# A nanobody against ribonuclease VapC

The target was the bacterial ribonuclease VapC.

Target sequence: MIYLDTSVALAHLLAEDRMPPEALWRESLTSSRLLEYEIWTRIHARRLARSHGDEVRALLARVALVELAPPVLARALEPFPRPVRTLDALHLAAIEFLRGRGQRVELASYDERLIAAARDLRIPLRDL

Starting nanobody, numbered sequentially along the chain: EVQLVESGGGLVQAGGSLRLSCVASGITVGNSMLAWYRQPPGNERDWVATIFGSIINYADSVKGRFTVSRDNAKNTLYLQMNSLEPEDTATYYCWDMRYNIWGQGTLVTVSS

Co-folded model of the target and the binder:
């Protein structure tokens, strides 16, 4: 399955320079509840709710969201191989939760800091 | 409250077929990421298959022999197991990703 980071979701929703491949959207997509939060806060900050709100809802309906519950949050409290920002720690913790359940998870992200931290954890990366 | 209940396990001869059911309550199987796992005796729990929307992924060891389906009207997930082998002997579990809820499991024994 592919863990979708906010950077990839926004690149798609806002037609940014780095458009994700069409093949990505045919994969089994997962993320955490944090994706929903980050997308909506960015959409509202840019005043795009009327123009993009339906597309945001359609995208989020295609993504299976892990709850930010105690098992996930507990991992975010433990050390990482490198310093990480709070939101990156939550994404990594959700990925590690899924991998701990034996799921094969690849990260899709344009965020170089998140990619570097995921690589240190030996999380496979999806080519974009 | 979210609850998953597996059934349909039993004793079957090698080469046989068996259909497992997972009845869900507190979630809707049609819009949930659900998975089948199995735990062979004395071993760790292994992933078997995952379904979300119209996309189903299988472990290599079961691909072509096992099929996942669901009946939304009965809120039930199925695992059809064909060409069963003794190494398929395990307790089979249904899992909901969103709430991290497991069923109680159903035992499948494949005899030679």
């Amino acid at each position: 399955m592919i863990y979708l980071d906010t950077s990839v979701a926004l690149a798609h929703l806002l037609a940014e320079d780095r458009m994700p491949p069409e093949a990505l959207w045919r994969e089994s997509l997962t993320s955490s509840r944090l994706l929903e939060y980050e997308i909506w806060t960015r959409i509202h900050a840019r005043r795009l709710a009327r123009s993009h709100g339906d597309e945001v809802r359609a995208l989020l309906a295609r993504v299976a969201l892990v709850e930010l519950a105690p098992p996930v949050l507990a991992r975010a409290l433990e050390p990482f191989p490198r310093p990480v920002r709070t939101l990156d720690a939550l994404h990594l913790a959700a990925i590690e939760f899924l991998r701990g359940r034996g799921q094969r998870v690849e990260l899709a992200s344009y965020d170089e800091r998140l990619i570097a931290a995921a690589r240190d954890l030996r999380i496979p990366l999806r080519d974009l | 409250e979210v609850q998953l209940v597996e059934s349909g396990g039993g004793l079957v001869q090698a080469g046989g077929s068996l259909r497992l059911s997972c009845v869900a309550s507190g979630i809707t199987v049609g819009n949930s990421m659900l998975a089948w796992y199995r735990q062979p005796p004395g071993n760790e729990r292994d992933w078997v298959a995952t379904i979300f929307g119209s996309i189903i992924n299988y472990a290599d060891s079961v691909k072509g022999r096992f099929t996942v389906s669901r009946d939304n009207a009965k809120n039930t997930l199925y695992l059809q197991m064909n060409s069963l082998e003794p190494e398929d002997t395990a307790t089979y579990y249904c899992w909901d990703m969103r709430y991290n809820i497991w069923g109680q499991g159903t035992l499948v024994t494949v005899s030679s």

Every structure and binding outcome here came from computation, and none from measurement.

## Contacts with Glu67 and Gln103

The binder with R98E was predicted to underperform the starting design by a wide margin. Its Arg98, in CDR3, had formed a salt bridge with the target's Glu67, despite lying near the target's like-charged Arg33. Glutamate gave no reliable pose, plausibly because it set one negative charge against another.

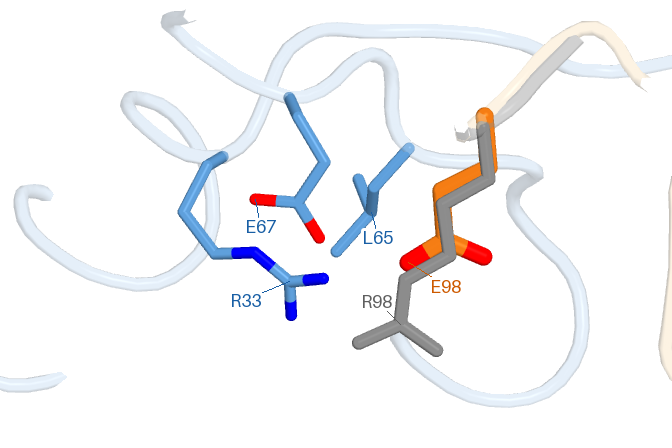
R98E laid onto the earlier pose near Arg33, Leu65 and Glu67, with the old side chain gray, the new one orange and target residues blue. Each close-up shows one of several predicted models, with close polar atoms joined by dashes; the text follows the consensus of the predictions, so the two can differ.

T50I yielded a binder expected to grip far less firmly than the starting design. Thr50 in CDR2 had hydrogen-bonded to the target's Gln103. Isoleucine has no hydroxyl to make that bond, which may explain why the complex could not be modelled with confidence.

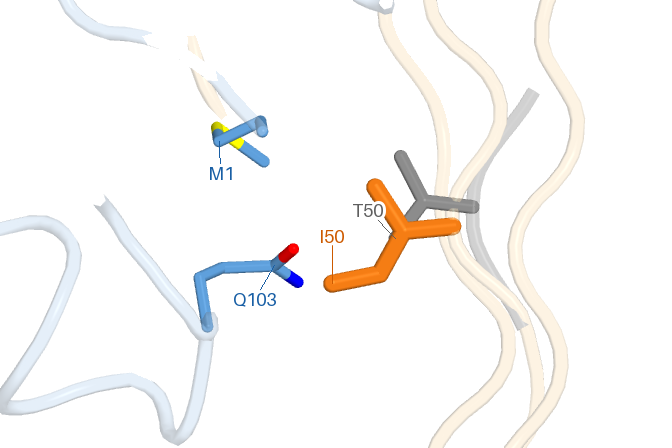
T50I laid onto the earlier pose near the target's Met1 and Gln103.

## CDR2 beside Glu27 and Ser28

If I55L+N57E were made, binding would probably be compromised. Leu55 packed on the target's Glu27 and Ser28 as isoleucine had, while Glu57 only grazed Met1 and Ser28, much as asparagine had grazed Ser28. The binder's Trp47 and Asp60 even gained contacts with the target's Arg104, so the contacts did not explain the decline.

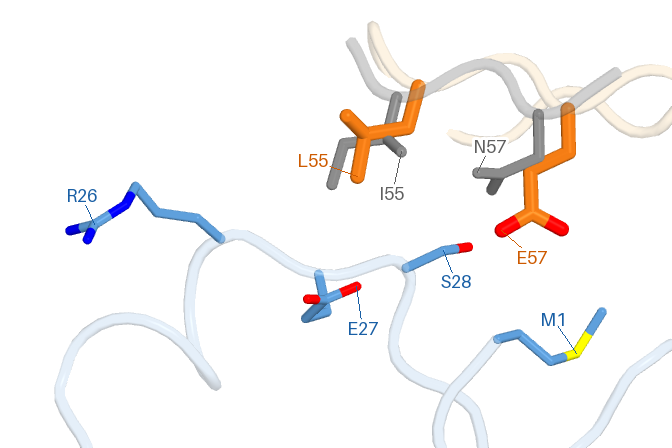
I55L+N57E beside the target's Met1, Arg26, Glu27 and Ser28.

## The strand around Ala64 and the helix bearing Arg101

Given M33L+M97I, the candidate was expected to fall far short of the starting design. Met33 in CDR1 had packed on the target's Met1 and Ala64, and Met97 in CDR3 on Ala64, Leu65, Val66 and Leu98. No convincing pose emerged with both replaced, and the pair alone could not show which change mattered.

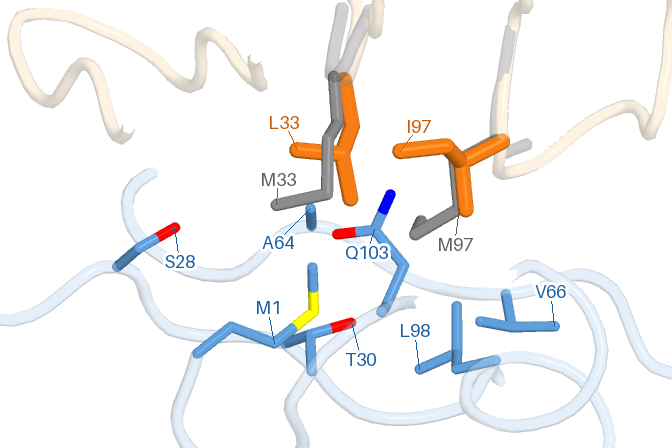
M33L+M97I laid onto the earlier pose near the target's Met1, Ala64, Val66 and Leu98.

With M97I alone, predicted binding worsened sharply, again without a dependable pose. This change was therefore enough to account for the previous result. Isoleucine is hydrophobic like methionine, but it branches next to the backbone, and that bulk may have fitted poorly against the target's strand.

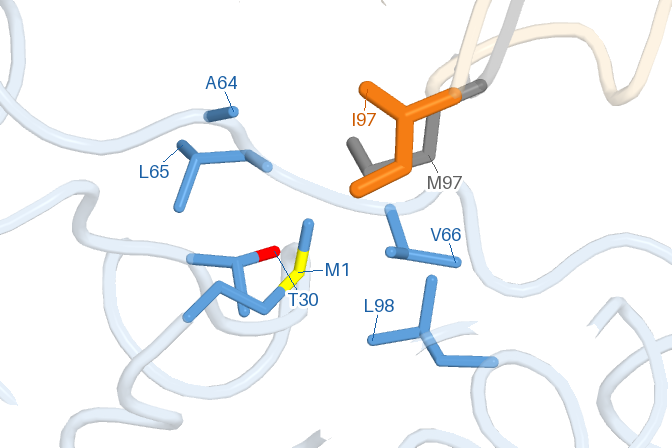
M97I beside the target's Ala64, Leu65, Val66 and Leu98.

The binder with M33R+N100V was predicted to underperform the starting design badly and had no settled pose. Arginine brought charge to the nonpolar contact with the target's Met1 and Ala64. In CDR3, valine could not reproduce the hydrogen bond from Asn100 to the target's Arg101. Either might have been responsible.

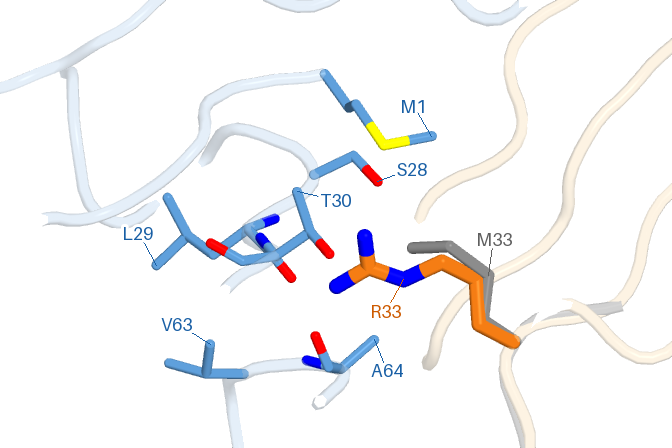
M33R laid onto the earlier pose near the target's Met1, Val63 and Ala64.

N100D yielded a binder expected to grip more firmly than the starting design. Aspartate, similar in shape to asparagine, kept the packing on the target's Phe97 and turned the hydrogen bond with Arg101 into a salt bridge. That pairing apparently outweighed the loss of the binder's Trp102 contact with Arg101. This candidate became the best design so far.

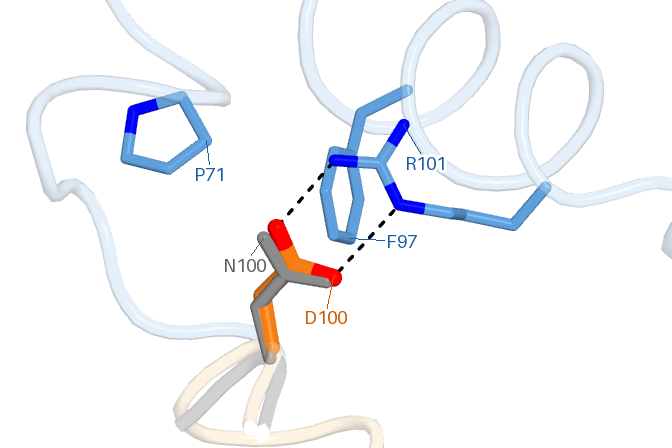
N100D beside the target's Pro71, Phe97 and Arg101.

If M33L+M97A were added, binding would probably improve. Leu33 preserved the packing on the target's Met1 and Ala64, and the binder's Thr50 now packed on Gln103. Ala97 gave up methionine's broad contacts and only brushed Val66 and Phe97. The earlier trouble with isoleucine thus seemed a matter of shape rather than lost packing. Both changes were carried forward, though neither could be credited separately.

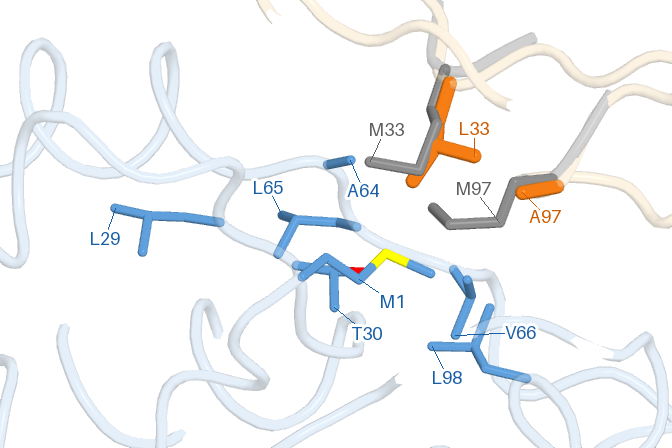
M33L+M97A among the target's Met1, Ala64, Leu65, Val66 and Leu98.

Given W95E+A97H, the candidate was expected to fall well short of the best design so far. Trp95 in CDR3 had lain against the target's Phe97, Arg101 and Gln103. Glutamate removed that broad aromatic surface, while histidine put a polar ring where alanine had sufficed. Either could have cost the model its well-defined pose.

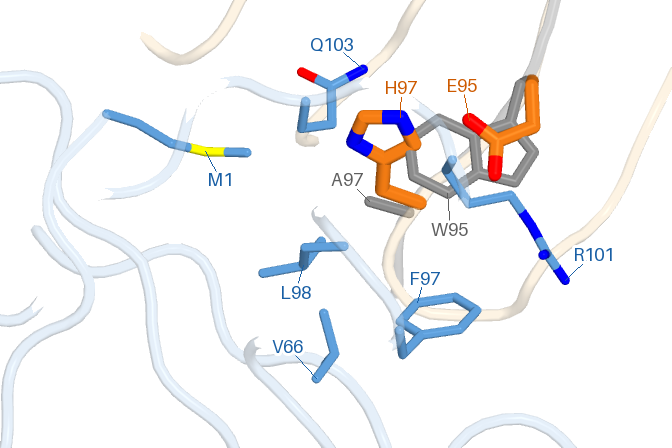
W95E+A97H laid onto the earlier pose near the target's Val66, Phe97, Arg101 and Gln103.

## CDR2 between Arg62 and Arg104

With G53E+N57D, predicted binding improved. Neither Gly53 nor Asn57 had made steady contact in the best design so far. Glu53 now packed on the target's Arg62 and formed a salt bridge with it, while Asp57 formed another with Arg104. Matching these positive charges probably helped, although the two contributions were not separated. Both changes were kept.

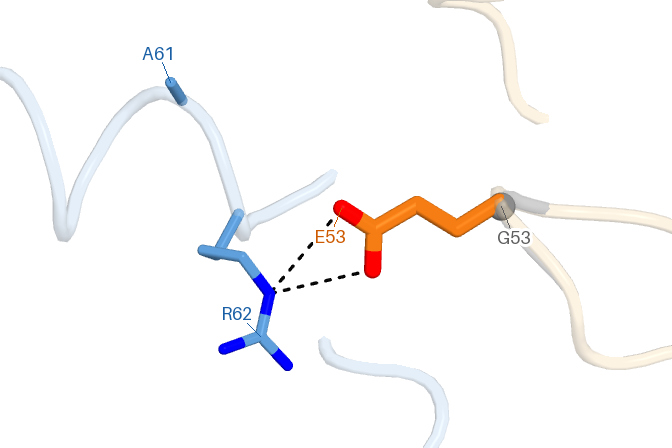
G53E beside the target's Ala61 and Arg62.

## CDR3 at Glu67

The binder with A35Y+R98Q was predicted to underperform the best design so far considerably. In CDR1, Tyr35 packed on the target's Gln103, which alanine had scarcely reached. Gln98 still touched Glu67 but lost both the salt bridge and a backbone hydrogen bond. The pose shifted, taking the binder's Leu33 off Met1 and Ala64 and its Trp47 off Arg104, possibly to accommodate the bulky tyrosine.

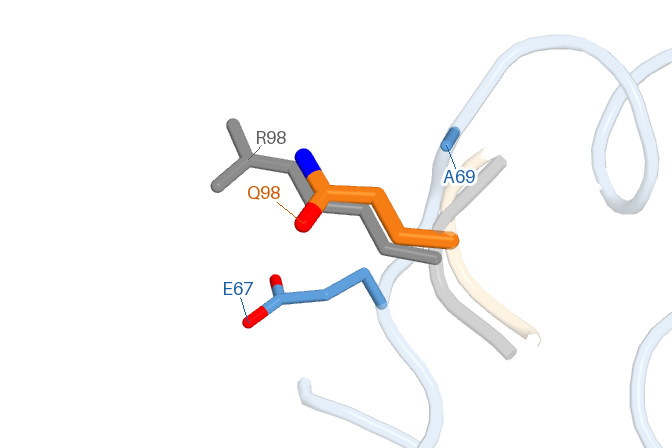
R98Q near the target's Glu67 and Ala69, with the old binder laid onto the new pose.

R98A yielded a binder expected to grip about as firmly as the best design so far, and it was not adopted. Alanine kept the backbone hydrogen bond with the target's Glu67, losing the salt bridge but also the repulsion from Arg33. These effects may have cancelled. The result suggested that R98E had suffered from its added negative charge more than from losing arginine.

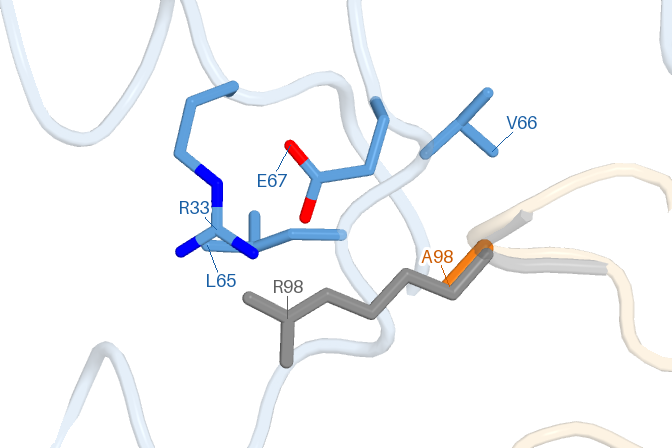
R98A beside the target's Arg33, Leu65, Val66 and Glu67.

If Y58I+Y99V were made, binding would probably be severely compromised. Like the tyrosines they replaced, Ile58 in CDR2 skimmed the target's Arg104 and Val99 in CDR3 packed on Glu67. Elsewhere, the binder's Glu53 lost its salt bridge with Arg62, and its Arg98 no longer lay close to Arg33. These differences did not fully explain so large a drop.

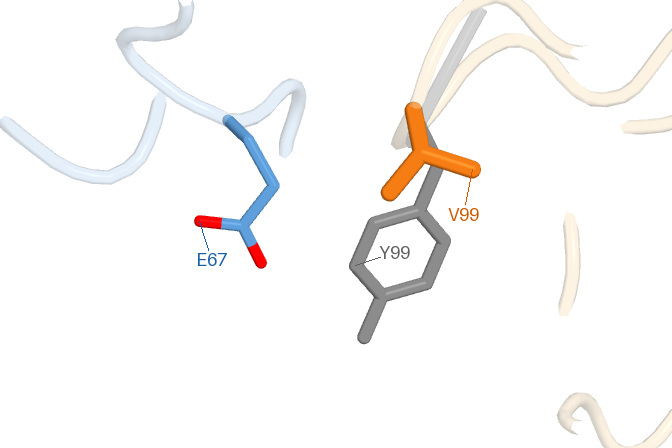
Y99V beside the target's Glu67.

## The arginine contacts and neighbouring packing

Given Y58V+D100A, the candidate was expected to fall far short of the best design so far, and its pose was uncertain. Tyr58 had only grazed the target's Arg104, whereas Asp100 had packed on Phe97 and paired with Arg101. Losing that charge was a plausible cause, but Tyr58 might also have supported its own loop.

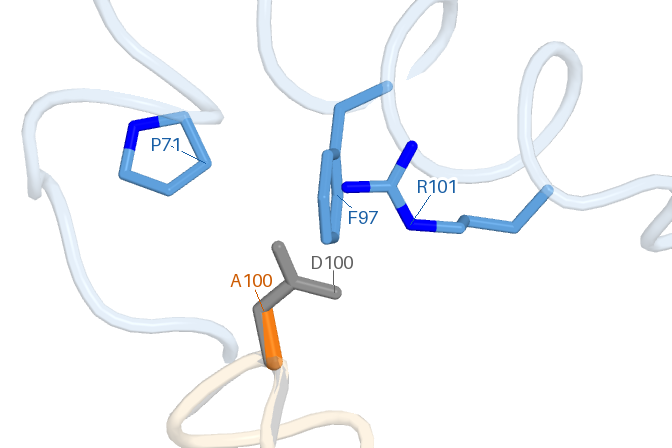
D100A laid onto the earlier pose near the target's Pro71, Phe97 and Arg101.

With A35L+E53T, predicted binding worsened greatly, leaving no trustworthy pose. Threonine could not replace the salt bridge from Glu53 to the target's Arg62, and leucine added bulk near Gln103. Earlier designs had docked without Glu53, so crowding at position 35 was a reasonable, unproven suspect.

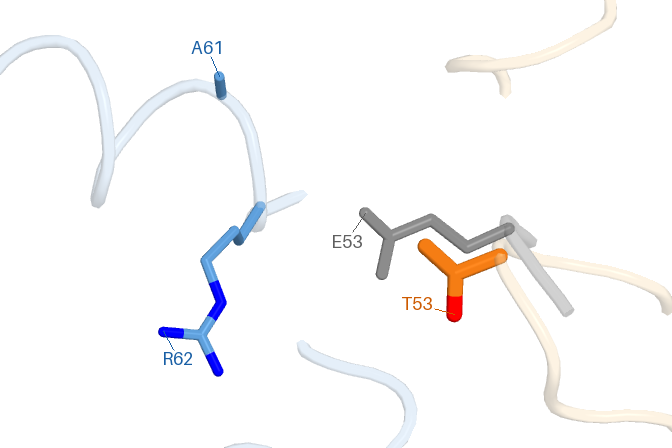
E53T beside the target's Ala61 and Arg62.

The binder with L33I+R98H was predicted to underperform the best design so far substantially. Ile33 still packed on the target's Met1 and Ala64. His98 kept the backbone bond with Glu67 and traded the salt bridge for a hydrogen bond to the Leu65 backbone. The binder's Phe52 left Arg62 and Val63 for Met1, Ser28 and Leu29, and its Trp47 lost Arg104. Since alanine had been tolerated at 98, this rearrangement seemed a likelier cause than the missing salt bridge.

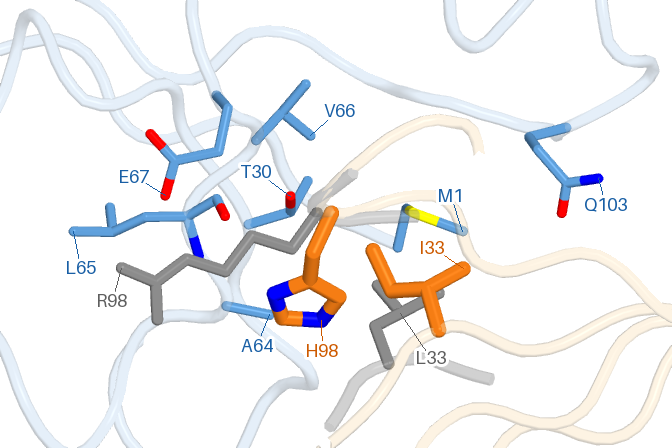
L33I+R98H among the target's Met1, Ala64, Leu65 and Glu67.

I55Y+D100N yielded a binder expected to grip far less firmly than the best design so far, with no credible pose. Asparagine gave up the salt bridge with the target's Arg101, and tyrosine put a large ring where Ile55 had packed on Glu27 and Ser28. Asn100 had allowed docking in the starting design, so the tyrosine may have contributed.

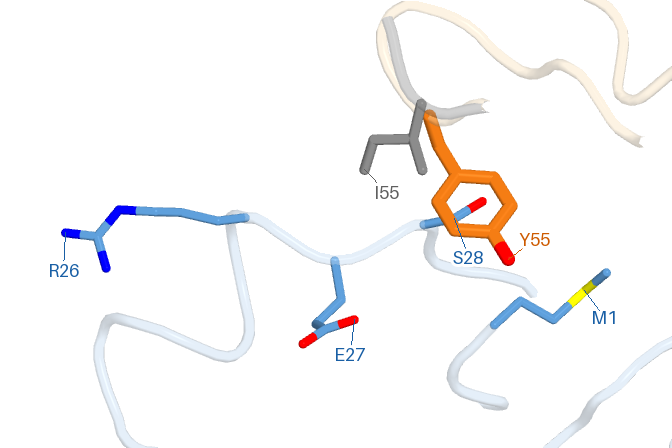
I55Y laid onto the earlier pose near the target's Arg26, Glu27 and Ser28.

## The interface as a whole

The best design overall carried M33L+G53E+N57D+M97A+N100D. It was predicted to bind far better than the start, with a confidently modelled interface.

Final sequence: EVQLVESGGGLVQAGGSLRLSCVASGITVGNSLLAWYRQPPGNERDWVATIFESIIDYADSVKGRFTVSRDNAKNTLYLQMNSLEPEDTATYYCWDARYDIWGQGTLVTVSS

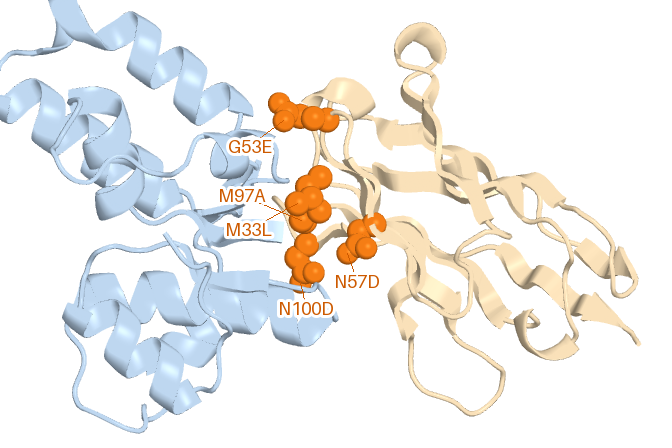
The final complex, with the target pale blue, the binder pale orange and side chains that differ from the start as orange spheres.

The predictions favored acidic binder residues facing the target's arginines: Asp100 at Arg101, Glu53 at Arg62, and Asp57, alongside framework Asp60, at Arg104. Only Asp100 was shown to help on its own.

They also favored nonpolar packing, with the binder's Leu33 on Met1 and Ala64, Phe52 on Arg62 through Ala64, Ile55 on Glu27 and Ser28, and Trp95 on Phe97 and Arg101. The target's Gln103 was met by hydrogen bonds from Thr50 and Tyr37. Alanine sufficed at binder position 97, and arginine or alanine served at 98, where the backbone bonded to Glu67.

The clearest things to avoid in the binder were glutamate at 98 and isoleucine at 50 or 97. Larger residues at 35 and replacements for Tyr58 also fared poorly in the predictions, but only ever alongside other changes.